Study notes: substitutions in a minibinder against an SMI1/KNR4 family protein

The target is an SMI1/KNR4 family protein from Actinomycetes. Everything said here about structure and binding is inferred by computation; none of it has been observed in an experiment.
Target sequence: MVPAGLPAALAVVGGERDGLLTATGVHLYASRDIPERNATYEGARYAPGFVLVGDDSGGLGFLVRADDPASPVFSSDLGDLDPAGFLPVAADLSSWAAALDSARAK
Starting binder sequence: SEEAKAIADEILKSVLRPLYFLQNEFPGDPNVMEALRLLLALRRGEAEDDEKAIEELKERLEEIFGVDVDEIIEAVREAVKILRQ

In silico complex, binder last:
Amino acid sequence: MVPAGLPAALAVVGGERDGLLTATGVHLYASRDIPERNATYEGARYAPGFVLVGDDSGGLGFLVRADDPASPVFSSDLGDLDPAGFLPVAADLSSWAAALDSARAK
Amino acid sequence: SEEAKAIADEILKSVLRPLYFLQNEFPGDPNVMEALRLLLALRRGEAEDDEKAIEELKERLEEIFGVDVDEIIEAVREAVKILRQ
Repeated sequence: MVPAGLPAALAVVGGERDGLLTATGVHLYASRDIPERNATYEGARYAPGFVLVGDDSGGLGFLVRADDPASPVFSSDLGDLDPAGFLPVAADLSSWAAALDSARAK
Repeated sequence: SEEAKAIADEILKSVLRPLYFLQNEFPGDPNVMEALRLLLALRRGEAEDDEKAIEELKERLEEIFGVDVDEIIEAVREAVKILRQ
């Protein structure tokens, strides 16, 4: 099955961009990495309609709805992606990215 | 018991944790990607053949870490057995 989220993933993150990484290991993926990460963790299979946009380098994944520019950012167990267990952690991707930028490692 | 399954799941997560880190440090490494896929399938109960998946996982972890991983693999095998009860 072709991953359904590639064009939507690029739209969600605003096209081409580099990633962000905080001092604690929270990672907003670079645009170029999003398709591979969603394939690796099988996001299209376990969380259809969502795009995995980051993780915390320790097993927590961060997702947004593929077709909603105003989507909250949700967290989920990266090894058990399941929309029923998603918890909102930011009002939208821009707010989340701003918080990560203010917590950058270097 | 539910407590034993929670402990077994924590064991699998402890093996997953360094792999999540390596995937971010070395994106696209096929050994890390395949180790993640195998271990996640085992954790979800979705491997077609648990023992075959565990043997493949062993080979990938040996490639990734360059050391004998027998103790880790035996812990994974036991954890998987518990999770299927």

The first candidate is F26M, made in the starting binder, which serves as the parent (the best design so far). F26 sits in the loop after helix 1 and has no steady contact with the target. What does methionine do there?
Result: The modelled interface is essentially unchanged, and the parent stays. M26 has no steady target contact either, so one hydrophobic side chain replaces another away from the target surface.

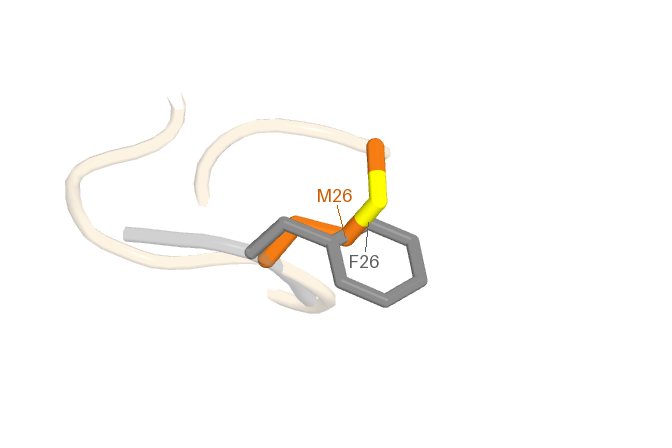
Close-up of F26M, with the old side chain in gray and the new one in orange; no target residue is close enough to be drawn. Dashes in these pictures mark polar contacts in a single prediction; the discussion ignores those that don't recur across predictions.

The next candidate joins E10S + M33P. E10, on helix 1, does not touch the target, while M33, on helix 2, lies against target E36. How does the pair fare?
Result: The modelled interface improves, so S10 and P33 are carried into the new parent. P33 only grazes target E36 and T40, and binder Q23 loses its hydrogen bond to E36. Meanwhile, the backbone of F21 gains a hydrogen bond with the backbone of target S57. That may help, but the two substitutions came together and neither can take the credit.

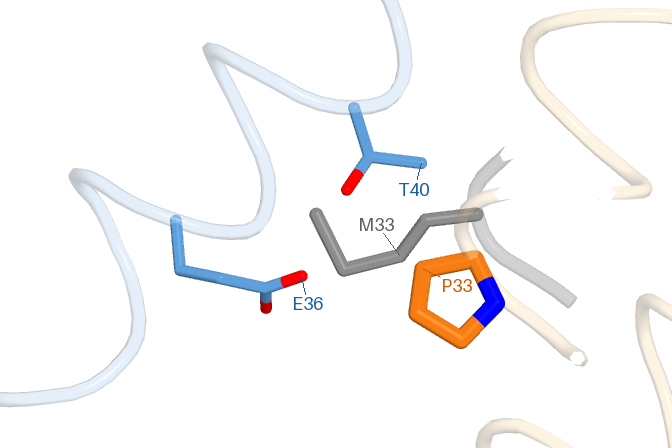
Close-up of M33P with target residues E36 and T40.

Now consider Y20W + R44L. Y20, on helix 1, nestles against target Y41, S57, G58, G59 and L78. R44, on helix 2, lies against target Y46 and G79, and its side chain hydrogen-bonds to the backbone of L78. Can tryptophan and leucine take over?
Result: The modelled interface deteriorates badly, and the parent stays. Neither new side chain is placed reliably, so their contacts cannot be read. Tryptophan may be too bulky for the space tyrosine fills, though the pair does not show which change does the harm.

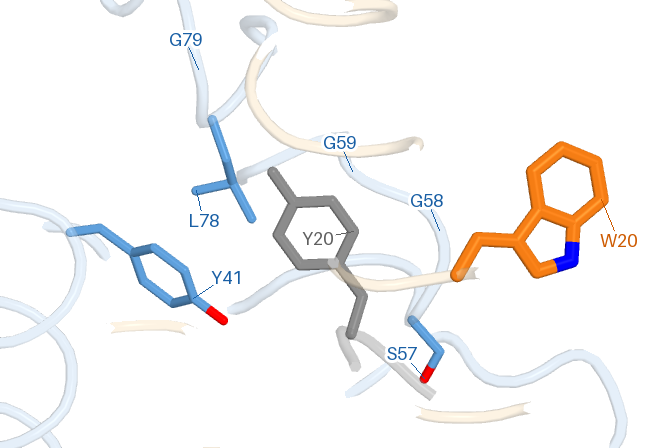
Close-up of Y20W, laid onto the earlier design's pose, with target residues Y41, S57, G58, G59, L78 and G79.

The next candidate is P27I, a single substitution in the loop between the helices. P27 has no steady target contact. Does isoleucine change the picture?
Result: It does, for the worse: the modelled interface deteriorates and the parent stays. I27 makes no steady contact either, so the contacts do not explain the drop.

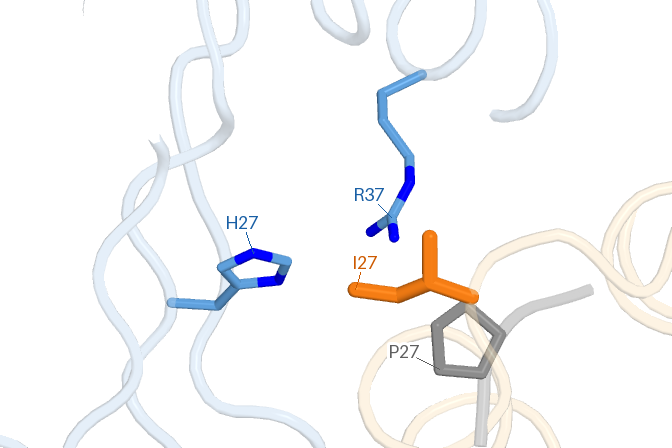
Close-up of P27I with target residues H27 and R37.

Y20T + F21H changes two neighbors on helix 1. Y20 makes the broad contact described above, and F21 contributes its backbone hydrogen bond with S57. What happens when both are replaced?
Result: A large deterioration of the modelled interface; the parent stays. The T20 side chain hydrogen-bonds to the backbone of target S57 and G58, but tyrosine's packing is gone. H21 merely brushes S57, without the backbone bond. L40 gains contact with G79. Threonine is probably too small to replace the aromatic ring, although H21 may share the blame.

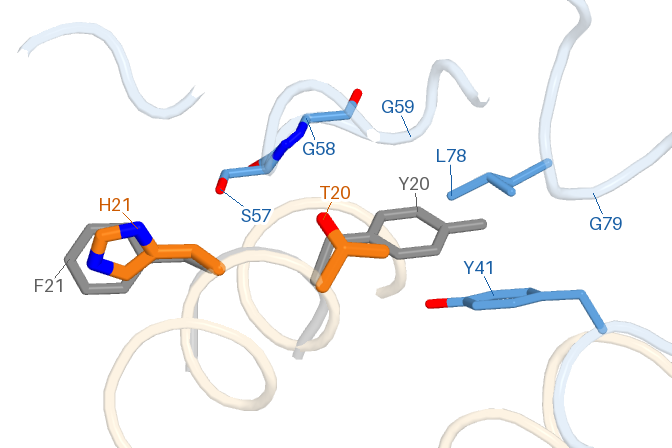
Close-up of Y20T and F21H with target residues Y41, S57, G58, G59, L78 and G79.

R37N changes helix 2, where binder R37 only skims target T40. Does a shorter, uncharged polar side chain alter the prediction?
Result: The modelled interface stays level, and so does the parent. The N37 side chain hydrogen-bonds to the backbone of T40 and to E42, yet no predicted gain follows. Losing arginine's positive charge near acidic E42 may offset the new bonds.

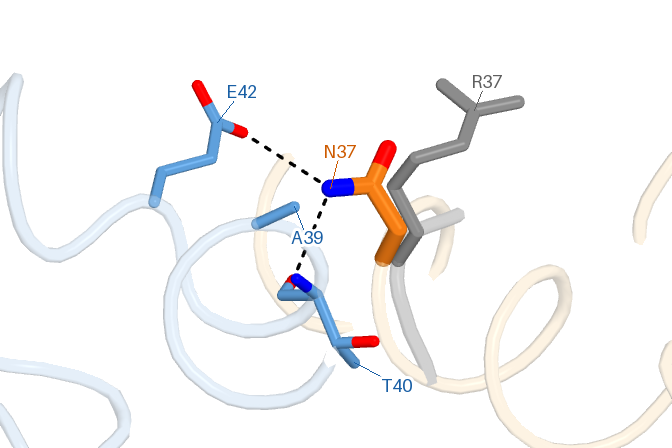
Close-up of R37N with target residues A39, T40 and E42.

F21Q + R44S returns to two positions already seen. F21 offers its backbone bond to S57, and R44 reaches Y46, G79 and the backbone of L78. What if glutamine and serine stand there instead?
Result: There is no real change in the modelled interface, and the parent is kept. Q21 sits against S57 but the backbone bond is lost, S44 has no steady contact, and binder R37 now rests on T40. Serine is probably too short to reach the target, but its effect cannot be separated from that of Q21.

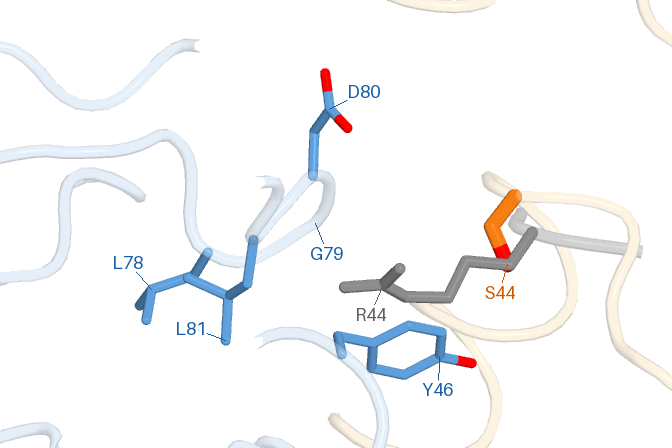
Close-up of R44S with target residues Y46, L78, G79, D80 and L81.

P33N tests helix 2 alone, at the proline that grazes E36 and T40. Is asparagine a good exchange?
Result: The modelled interface deteriorates severely, and the parent stays. N33 hydrogen-bonds to E36, and Q23 gains a hydrogen bond and packing with target Y41. Y20 loses S57, and L36 loses Y41. The contacts do not settle the cause, but the drop belongs to this one substitution, new hydrogen bonds notwithstanding.

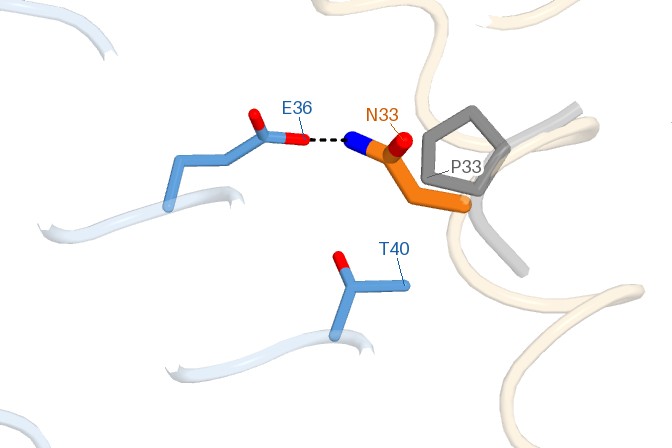
Close-up of P33N with target residues E36 and T40.

P27I + P30K brings back isoleucine at 27, now with lysine at 30, near the start of helix 2. Neither proline has a steady target contact. Does the combination behave like P27I alone?
Result: No, the modelled interface improves, and I27 and K30 join the parent. I27 now lies against target H27, and Q23 gains hydrogen bonds to R37, Y41 and D55. K30 has no steady contact, while Y20 loses S57, L36 loses Y41 and R43 loses its salt bridge with D77. The added polar bonds of Q23 may outweigh these losses. Since P27I alone did worse, the gain depends on K30, alone or in combination.

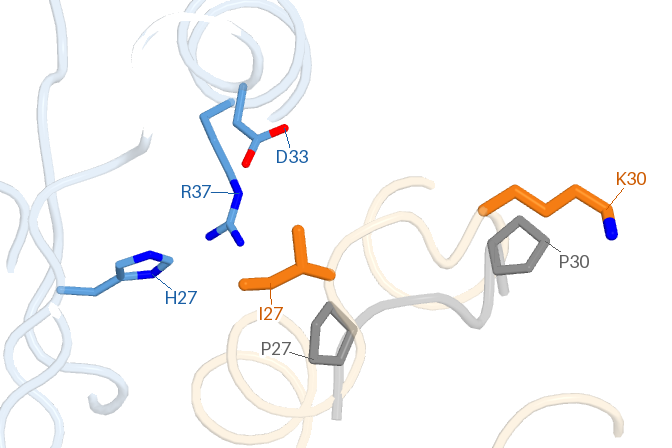
Close-up of P27I and P30K with target residues H27, D33 and R37.

F26M is tried again, this time in the parent carrying S10, I27, K30 and P33. Does the same substitution give the same answer?
Result: This time the modelled interface improves, and M26 enters the parent. Neither side chain steadily touches the target, so the contacts offer no explanation. The effect evidently depends on the rest of the binder.

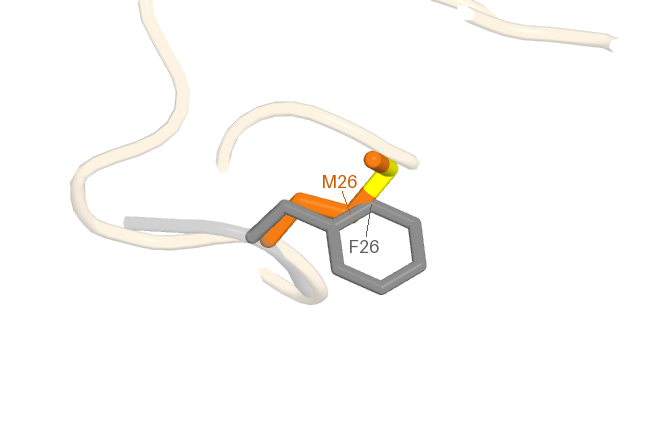
Close-up of F26M in the later parent; no target residue is close enough to be drawn.

R44E reverses a charge on helix 2, where R44 lies against target Y46. How does the target receive glutamate?
Result: The modelled interface deteriorates sharply; the parent stays. E44 has no dependable placement. Its negative charge is probably unwelcome near acidic E42 and D80 of the target.

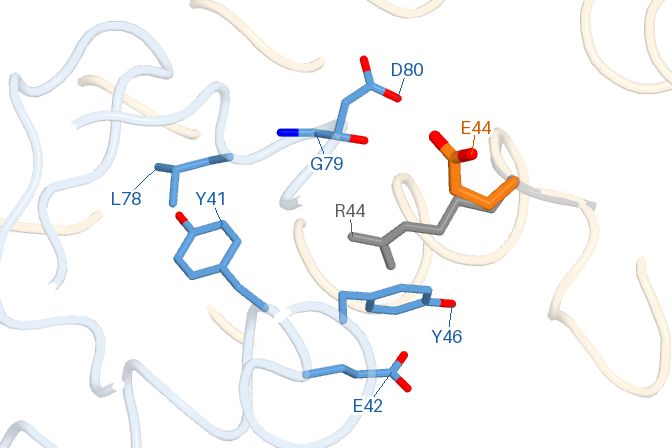
Close-up of R44E, laid onto the earlier design's pose, with target residues Y41, E42, Y46, L78, G79 and D80.

F21Y + L40F alters both helices. F21 holds S57 through its backbone, and L40 rests on target Y41. Do larger aromatic side chains help?
Result: The modelled interface deteriorates, and the parent is retained. F40 keeps Y41 and adds G79, but Y21 only grazes S57 and the backbone bond disappears. Elsewhere, Y20 bonds to the backbone of G79, Q23 exchanges Y41 for E36, L36 exchanges T40 for Y41, and N24 loses H27. Added bulk may disturb the existing fit, though the pair leaves its source open.

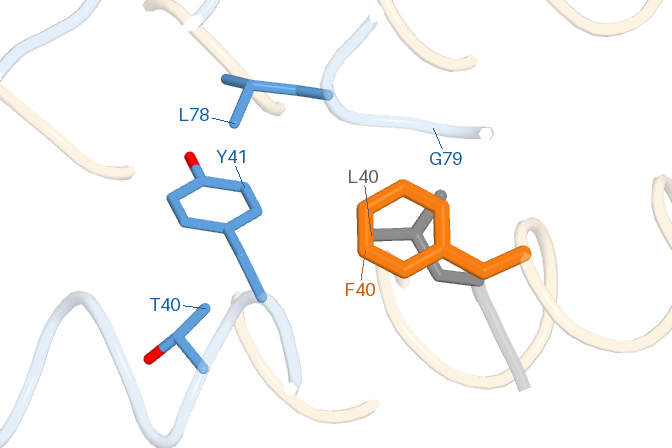
Close-up of L40F with target residues T40, Y41, L78 and G79.

I27P restores the original proline in the loop, where I27 lightly touches target H27, D33 and R37. Is isoleucine still needed?
Result: Apparently so, since the modelled interface deteriorates and the parent stays. P27 has no steady contact, although L36 gains Y41. Isoleucine's larger hydrophobic side chain may be useful here because it reaches the target.

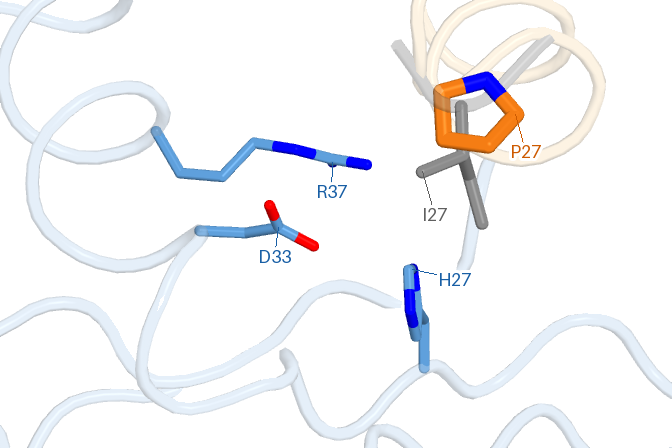
Close-up of I27P with target residues H27, D33 and R37.

I27S + L36W changes the loop again, along with L36 on helix 2, which sits against T40. What do a small polar residue and a large aromatic one do?
Result: The modelled interface deteriorates greatly, and the parent remains. S27 has no steady contact, and W36 lies on Y41 instead of T40. K13 gains a salt bridge with D80, and Y20 a bond to the backbone of G79. L40 trades Y41 for G79, and Q23 loses its bond to Y41. Tryptophan's bulk may crowd its neighbors, but S27 could contribute too.

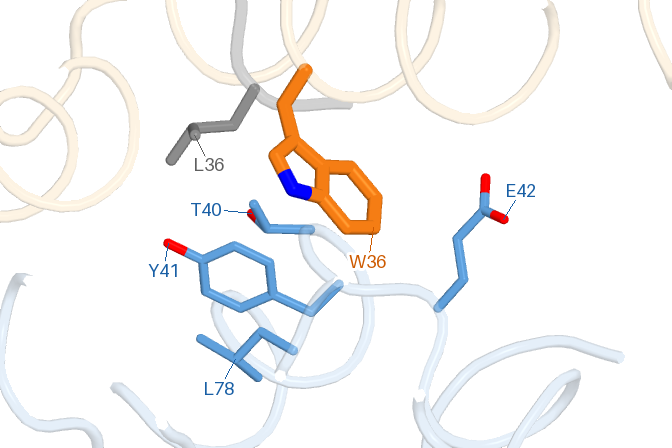
Close-up of L36W with target residues T40, Y41, E42 and L78.

Q23D + N24H touches two polar residues on helix 1. Q23 hydrogen-bonds to R37 through its backbone, and to R37, Y41 and D55 through its side chain. N24 hydrogen-bonds to target H27, R37, D55 and S57. Can aspartate and histidine replace them?
Result: The modelled interface deteriorates by a wide margin; the parent stays. Neither replacement has a trustworthy placement. Aspartate's negative charge may clash with target D55, but the two effects are not separated.

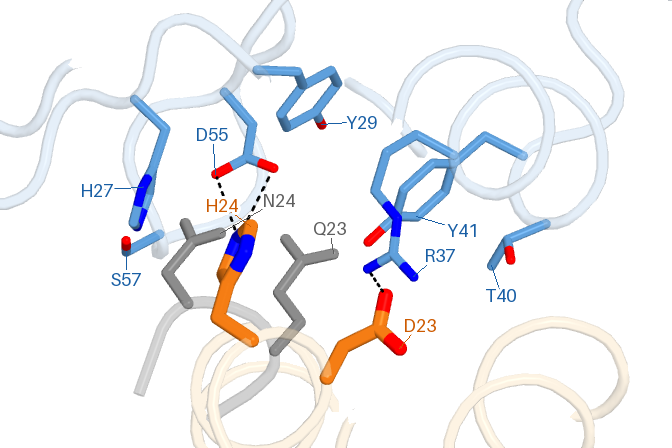
Close-up of Q23D and N24H with target residues H27, Y29, R37, T40, Y41, D55 and S57.

N24R + I27P combines a larger, charged side chain at 24 with the proline already tested at 27. Where does that lead?
Result: To a large deterioration of the modelled interface, with the parent unchanged. R24 keeps S57 and lies against L21, but loses H27, R37 and D55. F21 loses its backbone bond, while Q23 gains packing on Y41 and R43 a salt bridge with D77. I27P alone did less damage, so R24 probably adds to it, perhaps because its positive charge suits neither H27 nor R37.

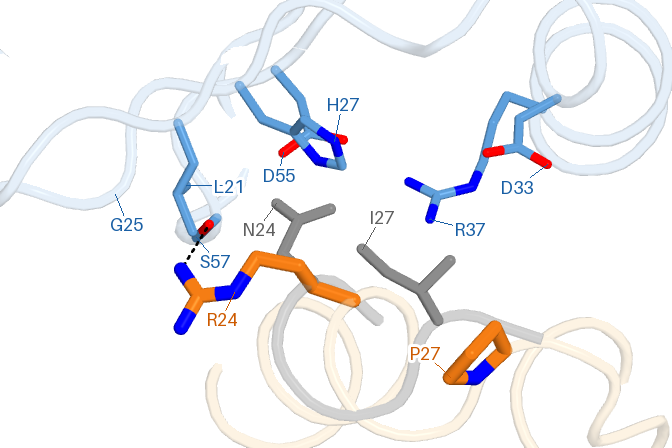
Close-up of N24R and I27P with target residues L21, G25, H27, D33, R37, D55 and S57.

Y20E + Q23L replaces an aromatic residue with an acid and a polar residue with a greasy one. Y20 currently covers Y41, G58, G59 and L78, while Q23 holds its hydrogen bonds. What follows?
Result: The modelled interface deteriorates heavily, and the parent stays. E20 just reaches G79, and L23 has no steady contact. F21 loses its backbone bond, and N24 loses H27 and S57. New packing by L36 on Y41, R37 on T40 and L40 on G79 does not compensate. Leucine cannot hydrogen-bond through its side chain, and glutamate lacks an aromatic ring; either could matter.

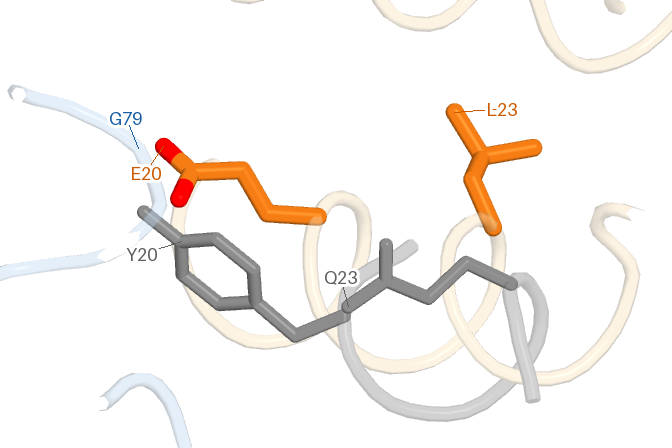
Close-up of Y20E and Q23L, with the old binder laid onto the new pose, and target residue G79.

L40W + E46Y changes helix 2 and the loop after it. L40 rests on Y41, and E46 forms a salt bridge with target R45. Do two aromatic residues serve as well?
Result: They do not: the modelled interface deteriorates strongly, and the parent stays. Neither is placed reliably. Tyrosine lacks the negative charge that pairs with R45, which may be part of the loss, as may tryptophan's size.

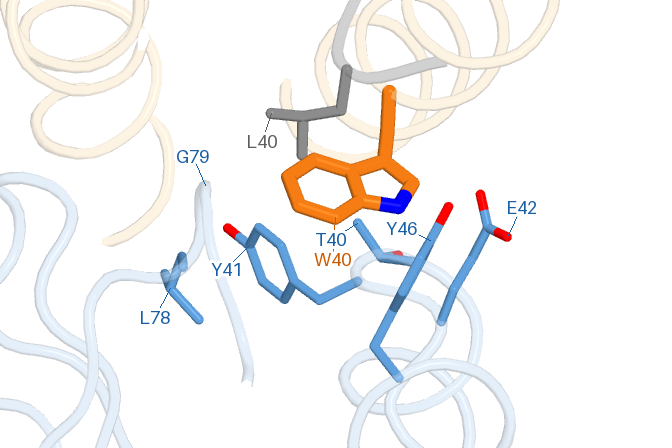
Close-up of L40W with target residues T40, Y41, E42, Y46, L78 and G79.

Y20L + R43G asks whether leucine can stand in for tyrosine while R43, whose side chain hydrogen-bonds to the backbone of G79, becomes glycine. Does the interface hold?
Result: The modelled interface deteriorates profoundly, and the parent stays. Neither new residue has a reliable placement. Leucine has no aromatic ring and glycine no side chain to reach G79, so either loss could weigh on the prediction.

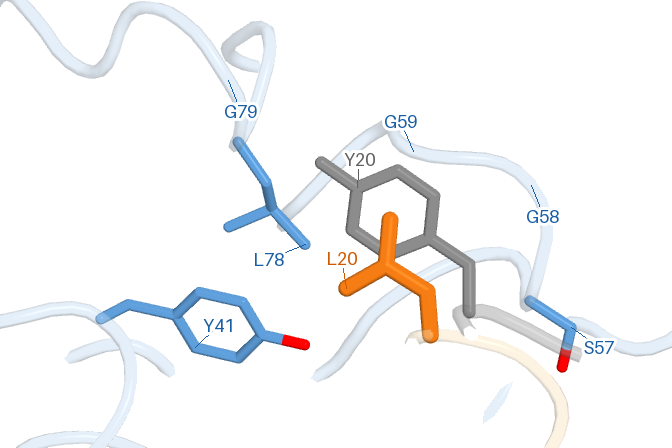
Close-up of Y20L with target residues Y41, S57, G58, G59, L78 and G79.

The best design overall is therefore the parent completed by the second F26M. It carries E10S + F26M + P27I + P30K + M33P, and its modelled interface is far better than that of the starting binder. In its final model, K30 forms a salt bridge with target E36.
Final binder sequence: SEEAKAIADSILKSVLRPLYFLQNEMIGDKNVPEALRLLLALRRGEAEDDEKAIEELKERLEEIFGVDVDEIIEAVREAVKILRQ

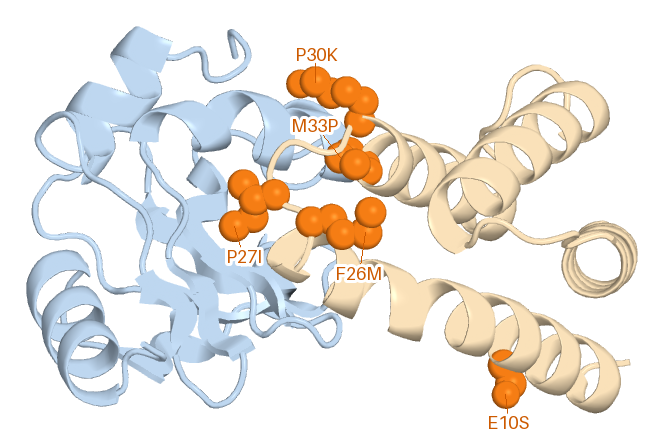
The whole final complex, with the target in pale blue, the binder in pale orange and the side chains that differ from the start as orange spheres.

What does this target want from a binder? The predictions favor a tyrosine at 20, set against Y41, G58, G59 and L78. Tryptophan, threonine, glutamate and leucine all accompany large losses there, though always beside a second substitution. Next to it, Q23 and N24 supply uncharged polar side chains for R37, D55, H27 and S57; acidic, greasy or bulkier replacements fare poorly, again only in pairs.

On helix 2, the predictions favor leucine at 36 and 40, with larger aromatics best avoided, and arginine at 43 to reach the backbone of G79. An acid at 46 suits R45. At 44, a negative charge is clearly disfavored, while serine is tolerated alongside F21Q. Proline is preferred to asparagine at 33.

In the loop, isoleucine at 27 is favored once lysine is at 30, but not before. Positions 26 and 37 are more permissive, and what works at 26 depends on its surroundings. The broader lesson is to protect the aromatic and polar core on helix 1, match charges to the target, and not assume that an extra hydrogen bond means stronger predicted binding.